Side-chain swaps in a minibinder for Zophobas morio peptidylprolyl isomerase

Target sequence: MIARHGKTLGVYYTGRFLNNRKIFDSCLKGPPFKFRLGCGEVIRGWDQGIADMKAGGSRVLTVPPTQAYGPRGIPGSIPPNSTLVFEIHLKYVK

Starting binder, 64 residues: DEELLYEEMKKEPVLKKAVERKKKEYGDDFDENMKEIMKVFKKDFGMFGKKLENKVAEKIKEKQ

The two are predicted to dock like this:
């Protein structure tokens, strides 16, 4: 089962800032985080970086700000021009 | 539906300050414009907006 454009995926993940390694978000227990691949429901780095994963597989994504939250970031949460590191565990493809 | 969304929005640490800013920005119109606010959050907050949408959908399903 392969993560193809248009499929609904469920993932566990940890997201960290590259520069200080602090976690800004995670989903490691309970229902996996659900989204449709390639549809802009998540940052571009995910839509591009998760494609072609196999269900049960894992991948580490280093996502530049141009594929994440850019020069704006998320005020109070994600600084401007943040490079983000995600550890992705693909749990299912539907 | 609107109550569930606002309460779930407040529970996300990343979104907390953004929710408070939108509440201040819209004032009394916050509840009336909840769908538009959610569209902005999905656009500006990426997966955090989707995460919120998923939580609200689960809560609505639980009430049925």
């Amino acid at each position: 089962m392969i993560a193809r454009h248009g499929k609904t995926l469920g993932v566990y993940y940890t997201g960290r800032f590259l520069n200080n390694r602090k976690i800004f978000d995670s989903c490691l227990k309970g229902p996996p985080f659900k989204f449709r691949l390639g549809c802009g429901e998540v940052i571009r780095g995910w839509d591009q970086g998760i494609a072609d994963m196999k269900a049960g597989g894992s991948r580490v994504l280093t996502v530049p700000p141009t594929q994440a939250y850019g020069p704006r970031g998320i005020p109070g949460s994600i600084p401007p021009n943040s490079t983000l590191v995600f550890e992705i565990h693909l749990k299912y493809v539907k | 539906d609107e109550e569930l969304l606002y309460e779930e929005m407040k529970k996300e640490p990343v979104l907390k300050k953004a929710v408070e800013r939108k509440k201040k920005e819209y004032g009394d119109d916050f509840d009336e414009n909840m769908k538009e606010i959610m569209k902005v959050f999905k656009k500006d907050f990426g997966m955090f907006g989707k995460k919120l949408e998923n939580k609200v959908a689960e809560k609505i399903k639980e009430k049925q």

The site on this peptidylprolyl isomerase is a largely hydrophobic pocket formed by target Phe33, Val42, Ile43, Trp46, Tyr69 and Phe86. Around it lie the target's Phe24, acidic Asp25 and Glu41, a strand carrying Lys34 and Phe35, and a loop spanning Arg72 to Ile78. The binder is helical.

All structures and binding changes here come from computer prediction, with nothing measured in the lab. Each candidate adds swaps to the template, meaning the best design so far, and swaps always refer to binder residues.

1. V14I, F48L and N54T alter separate patches. Binder Val14 touches target Ile74 and Ser77, Phe48 lies against target Phe24, Asp25, Tyr69 and Ile74, and Asn54 hydrogen-bonds to the target's Lys34 backbone. Predicted affinity falls, and the template stays. The candidate cannot be placed reliably; lost aromatic packing or a lost hydrogen bond may contribute.

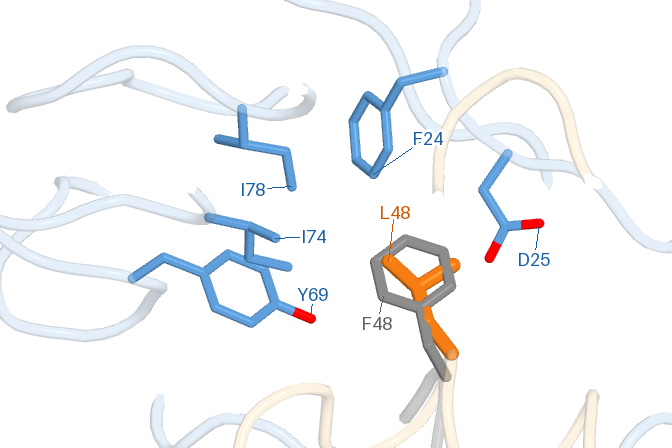
F48L beside target Phe24, Asp25, Tyr69 and Ile74, with the old side chain gray, the new one orange and target residues blue. Throughout, dashed lines are the polar contacts of just the one model drawn; the discussion ignores those that don't recur across predictions.

2. D44N, F45M and M47A come together. Binder Asp44 has no steady contact, Phe45 touches target Ile74 and bonds through its backbone to Tyr69, and Met47 fills the pocket. The set is predicted to weaken binding and is dropped. No dependable complex emerges, possibly because alanine leaves the pocket empty and offers no side-chain hydrogen bond in return.

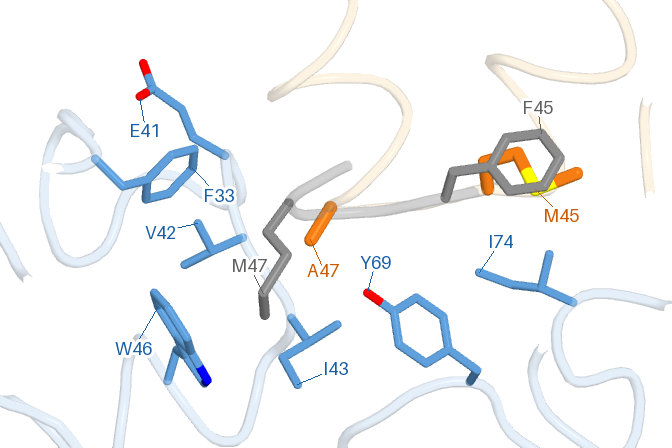
M47A and F45M with target Phe33, Val42, Ile43, Trp46, Tyr69 and Ile74.

3. D44N removes a charge that has no steady partner, while N54S shortens the side chain bonded to target Lys34. Predicted affinity falls, so neither is kept. The binder's position is uncertain, but serine may be too short to reach the strand's backbone.

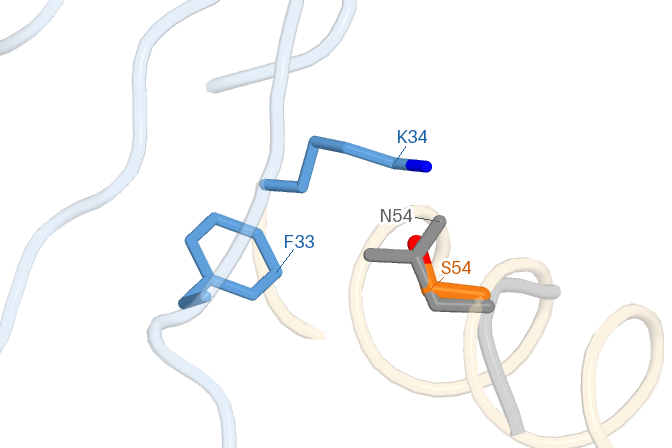
N54S beside target Phe33 and Lys34.

4. F45Y, M47F and K50V change the binder's contact with target Ile74, its pocket residue, and a lysine that lies along target Phe33 and Phe35 and forms a salt bridge with Glu41. This candidate is predicted to weaken binding and is set aside. Its placement is unresolved. A rigid ring may fit the pocket poorly, and valine cannot pair with glutamate.

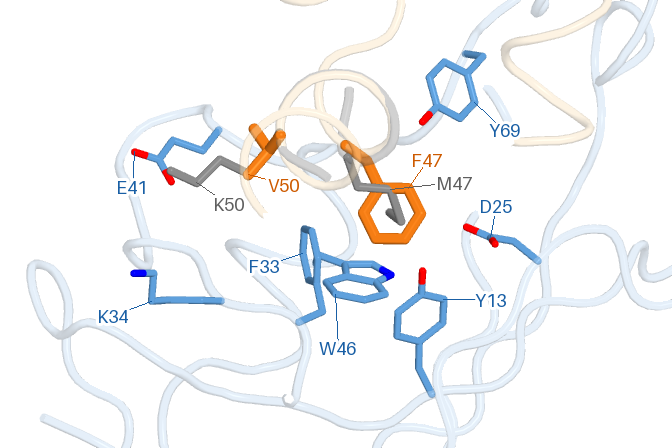
M47F and K50V among target Phe33, Glu41, Trp46 and Tyr69.

5. M47V, K51N and N54D replace the pocket methionine, a lysine salt-bridged to target Asp25, and the partner of target Lys34. That lysine also bonds to the target's Ser26 backbone and touches Phe33. The template stays, as predicted affinity falls. No clear arrangement results; losing a positive charge and adding a negative one plausibly suits the acidic rim badly.

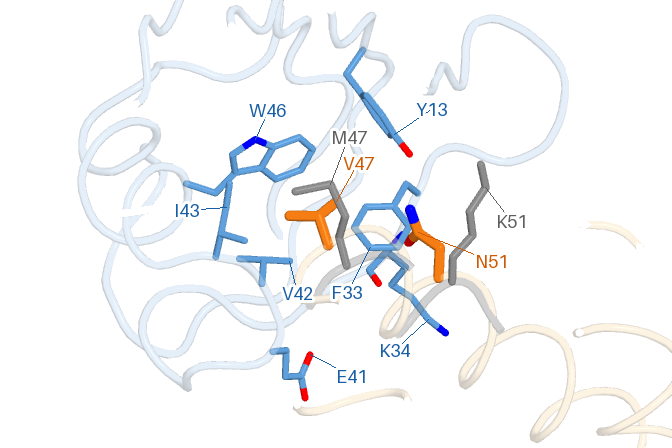
M47V and K51N overlaid on the template's pose, near target Phe33, Val42, Ile43 and Trp46.

6. F45N and F48K replace the rings that meet target Ile74, and K50R changes the partner of target Glu41. Together they are predicted to weaken binding, and none carries forward. The new contacts are uncertain, though placing a charge in the mostly nonpolar surroundings of binder position 48 could be costly.

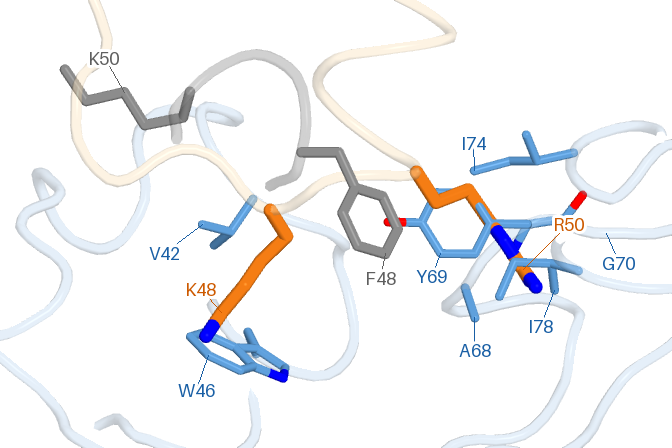
F48K and K50R overlaid on the template's pose, near target Val42, Trp46, Tyr69 and Ile74.

7. K23Q alters a residue without steady contact, while K50Y and N54M replace the partners of target Glu41 and Lys34. Predicted affinity falls, leaving the template unchanged. The complex is poorly defined, perhaps because tyrosine cannot keep the salt bridge and methionine cannot keep the hydrogen bond.

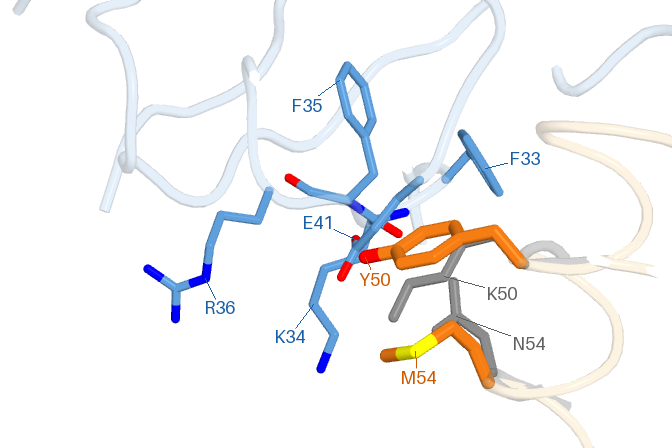
K50Y and N54M overlaid on the template's pose, beside target Phe33, Lys34, Phe35 and Glu41.

8. D44I, F45Y and K51H change an aspartate with no steady partner, a ring against target Ile74, and the lysine paired with target Asp25. The combination is predicted to weaken binding and is discarded. It yields no trustworthy placement. Histidine, shorter and mostly neutral, is probably a poor substitute for that lysine.

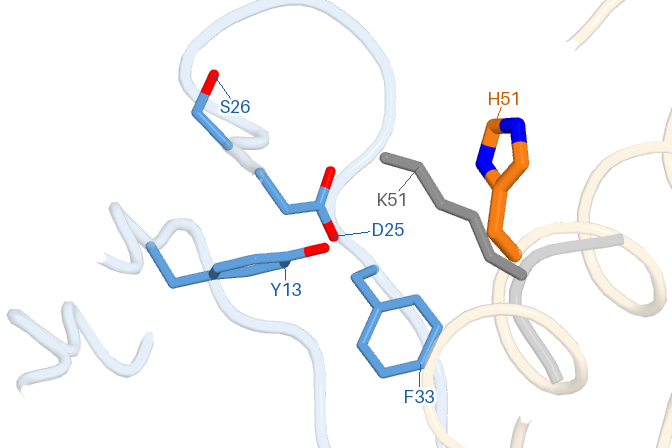
K51H overlaid on the template's pose, near target Tyr13, Asp25, Ser26 and Phe33.

9. V14N, F45I and M47N replace the valine beside target Ile74 and Ser77, a ring on target Ile74, and the pocket methionine. Predicted affinity rises sharply, and this becomes the template. Binder Asn47 gives up target Phe33, Trp46 and Phe86 but still touches Val42 and Ile43. It hydrogen-bonds to the Ile43 backbone, and its own backbone bonds to target Tyr69. Binder Ile45 keeps the old contacts, Asn14 only grazes the target, and Phe48 loses target Phe24. Satisfying polar groups within the pocket may explain the gain, although no swap is isolated.

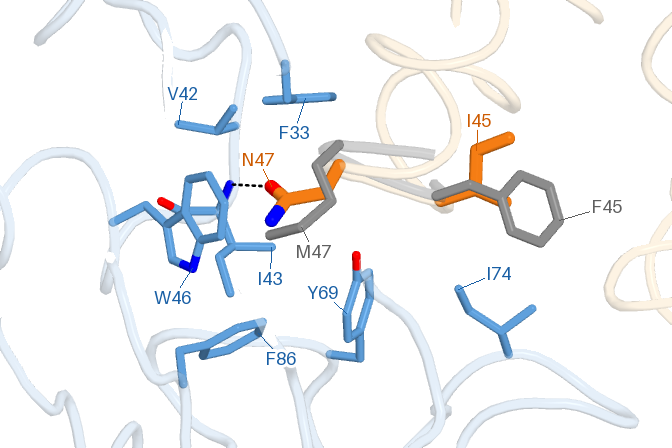
M47N and F45I with target Val42, Ile43, Trp46, Tyr69 and Ile74.

10. N14L, I45F and G49W change an asparagine grazing the target around Ser77, an isoleucine meeting target Tyr69 and Ile74, and a glycine without steady contact. The candidate is predicted to strengthen binding and takes over as template. Binder Leu14 rests on target Ser77, Phe45 keeps target Ile74 without the Tyr69 bond, and Phe48 regains target Phe24. Better packing may be responsible; binder Trp49 has no lasting contact, so any effect it has is probably indirect.

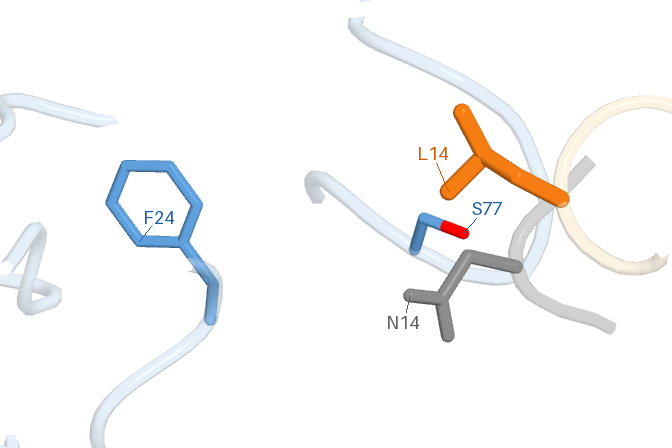
N14L beside target Phe24 and Ser77.

11. L14G, R21H and K50F replace the leucine on target Ser77, an arginine brushing target Pro75, and the lysine paired with target Glu41. Predicted affinity falls steeply, and the template holds. Binder Gly14 bonds through its backbone to target Ser77, while binder Ala18, His21 and Phe45 settle against target Pro75. Binder Phe50 keeps the packing but not the salt bridge, Phe48 loses target Asp25, and Lys51 loses its bond to target Ser26. Added packing apparently cannot repay these losses.

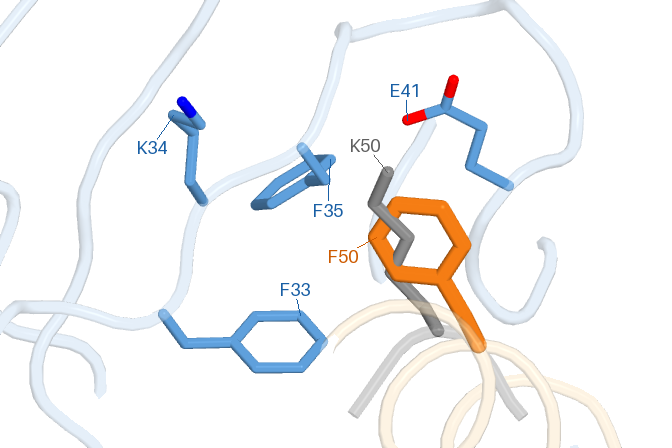
K50F beside target Phe33, Lys34, Phe35 and Glu41.

12. K50R and K51W change the partners of target Glu41 and Asp25, and E58N changes a residue without steady contact. The swaps are predicted to weaken binding greatly and are dropped. No reliable complex forms in the prediction. Tryptophan cannot make the salt bridge, and arginine may have an unsuitable shape despite its charge.

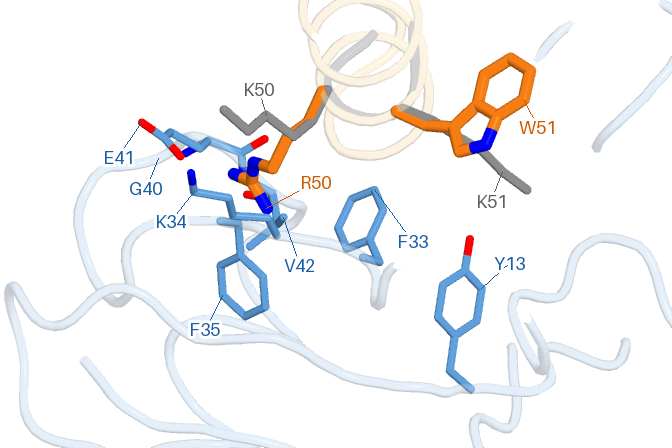
K51W and K50R overlaid on the template's pose, near target Phe33, Lys34, Phe35 and Glu41.

13. L14F enlarges the residue on target Ser77, and K51H replaces the lysine contacting target Asp25, Ser26 and Phe33. There is a large fall in predicted affinity, so the template stays. Binder Phe14 still meets Ser77, but His51 merely brushes Phe33. The missing salt bridge and hydrogen bond are the likeliest cause.

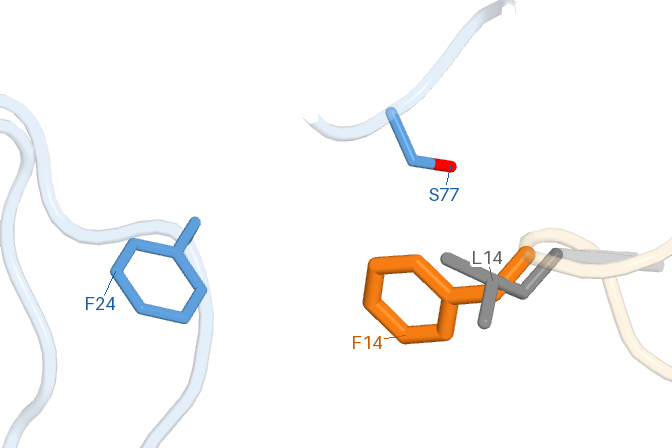
L14F beside target Phe24 and Ser77.

14. N47M and N54M put methionine in place of the asparagines bonded to the backbones of target Ile43 and Lys34. The pair is predicted to weaken binding severely and is not kept. The binder has no settled position. Methionine cannot reproduce either side-chain bond, which suggests that at least one of them matters.

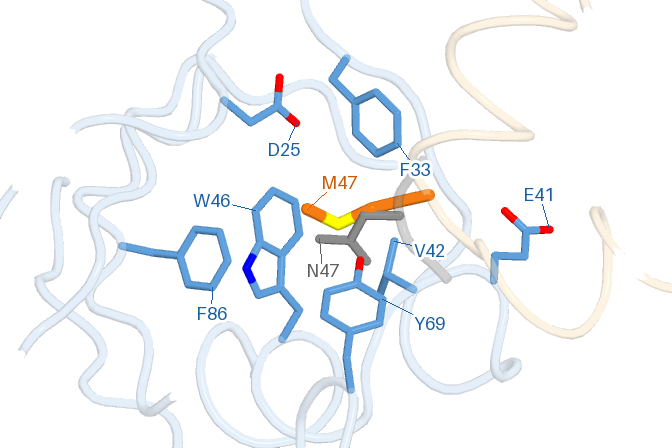
N47M among target Phe33, Val42, Trp46, Tyr69 and Phe86.

15. K17V replaces a lysine skimming target Pro75 and Gly76, and K51S replaces the one paired with target Asp25. Predicted affinity falls far below that of the template, which remains. The contacts cannot be read with confidence, but serine lacks both the reach and the charge that binder position 51 seems to need.

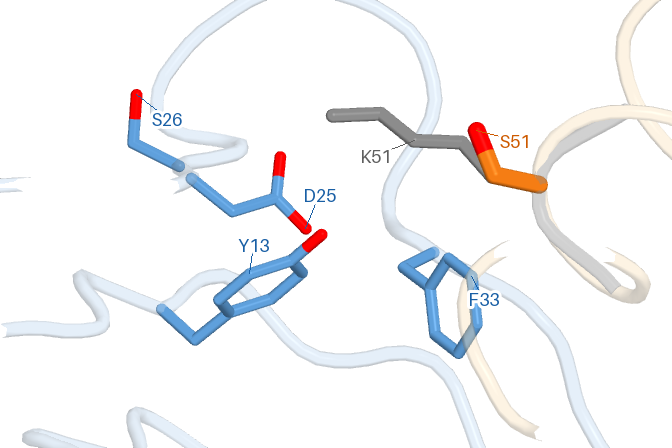
K51S overlaid on the template's pose, near target Tyr13, Asp25, Ser26 and Phe33.

16. P13K changes a helix 2 proline without steady contact, and L14N changes the leucine on target Ser77. Predicted affinity rises, and both swaps enter the template. Binder Asn14 now bonds through its backbone to Ser77, while binder Lys13 finds no regular partner. Removing proline may let the neighbouring backbone adjust to make that bond, though the two effects are not separated.

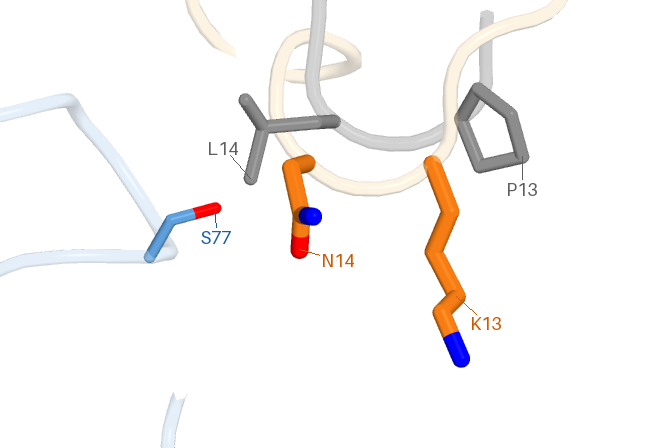
L14N and P13K near target Ser77.

17. D28E and D31E lengthen aspartates in a binder loop and helix 3, neither in steady contact with the target. They are predicted to weaken binding greatly and are discarded. The placement becomes unreliable, and the contacts do not explain why.

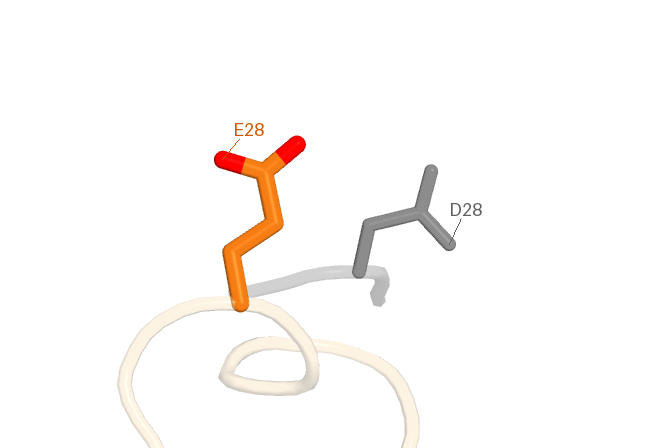
D28E overlaid on the template's pose, with no target residue close enough to draw.

18. R21K changes an arginine now resting on target Pro75, and F48Q replaces the ring against target Phe24, Asp25, Tyr69, Ile74 and Ile78. Predicted affinity is about level, and the template is retained. Binder Gln48 keeps Ile74 and hydrogen-bonds to Asp25, while binder Ala18 and Phe45 join Lys21 against target Pro75. These gains may offset the lost aromatic packing.

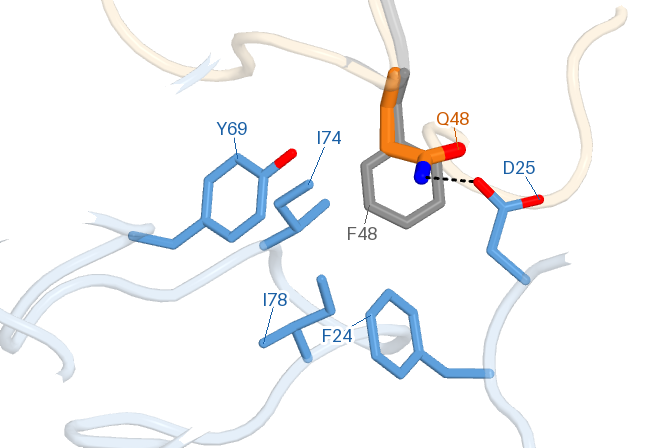
F48Q among target Phe24, Asp25, Tyr69, Ile74 and Ile78.

19. E12D, L52M and E62K affect residues with no steady hold on the target. Predicted binding is essentially unchanged, and the swaps are not adopted. The new residues also lack lasting contacts, which probably explains the tolerance.

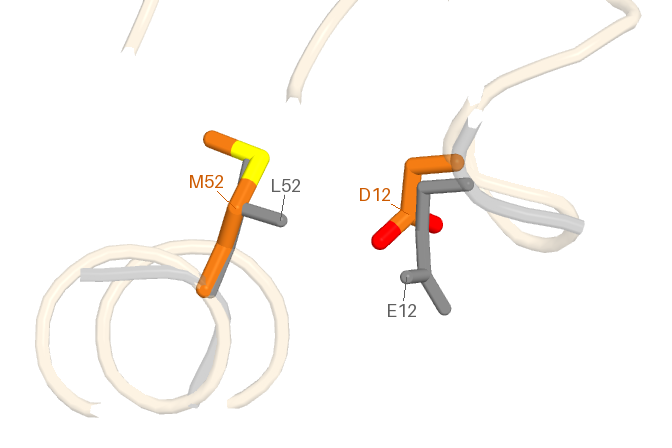
E12D and L52M, with no target residue close enough to draw.

The best design is candidate 16, which differs from the start by P13K, V14N, M47N and G49W. Its predicted affinity is far higher than the starting binder's, and its interface is modelled with confidence.

Final binder: DEELLYEEMKKEKNLKKAVERKKKEYGDDFDENMKEIMKVFKKDFGNFWKKLENKVAEKIKEKQ

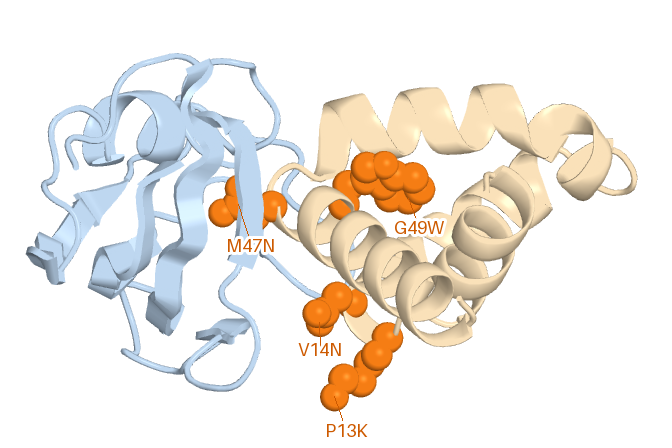
The whole final complex, with the target pale blue, the binder pale orange and side chains that differ from the start as orange spheres.

The predictions favor an interface carried by binder helix 4. At position 47 they favor asparagine, which finds the target's Ile43 backbone within an otherwise greasy pocket. Lysines at 50 and 51 combine packing against target Phe33 with salt bridges to target Glu41 and Asp25, respectively, and binder Asn54 bonds to the target's Lys34 backbone. Position 48 suits phenylalanine, although glutamine bonded to target Asp25 does about as well alongside R21K.

The target's loop provides further support. Binder Asn14 bonds through its backbone to target Ser77, Lys17 and Arg21 lie against target Pro75, and Asp44 forms a salt bridge with target Arg72 in the final model. A hydrophobic residue at binder position 45, phenylalanine or isoleucine, covers target Ile74.

The predictions argue against replacing binder Asp44, Asn47, Lys50, Lys51 or Asn54, especially trading a polar interaction for hydrophobic bulk. Every candidate that replaces one has lower predicted affinity, though always with other swaps present. Conservative changes away from the interface also need checking, as D28E with D31E shows.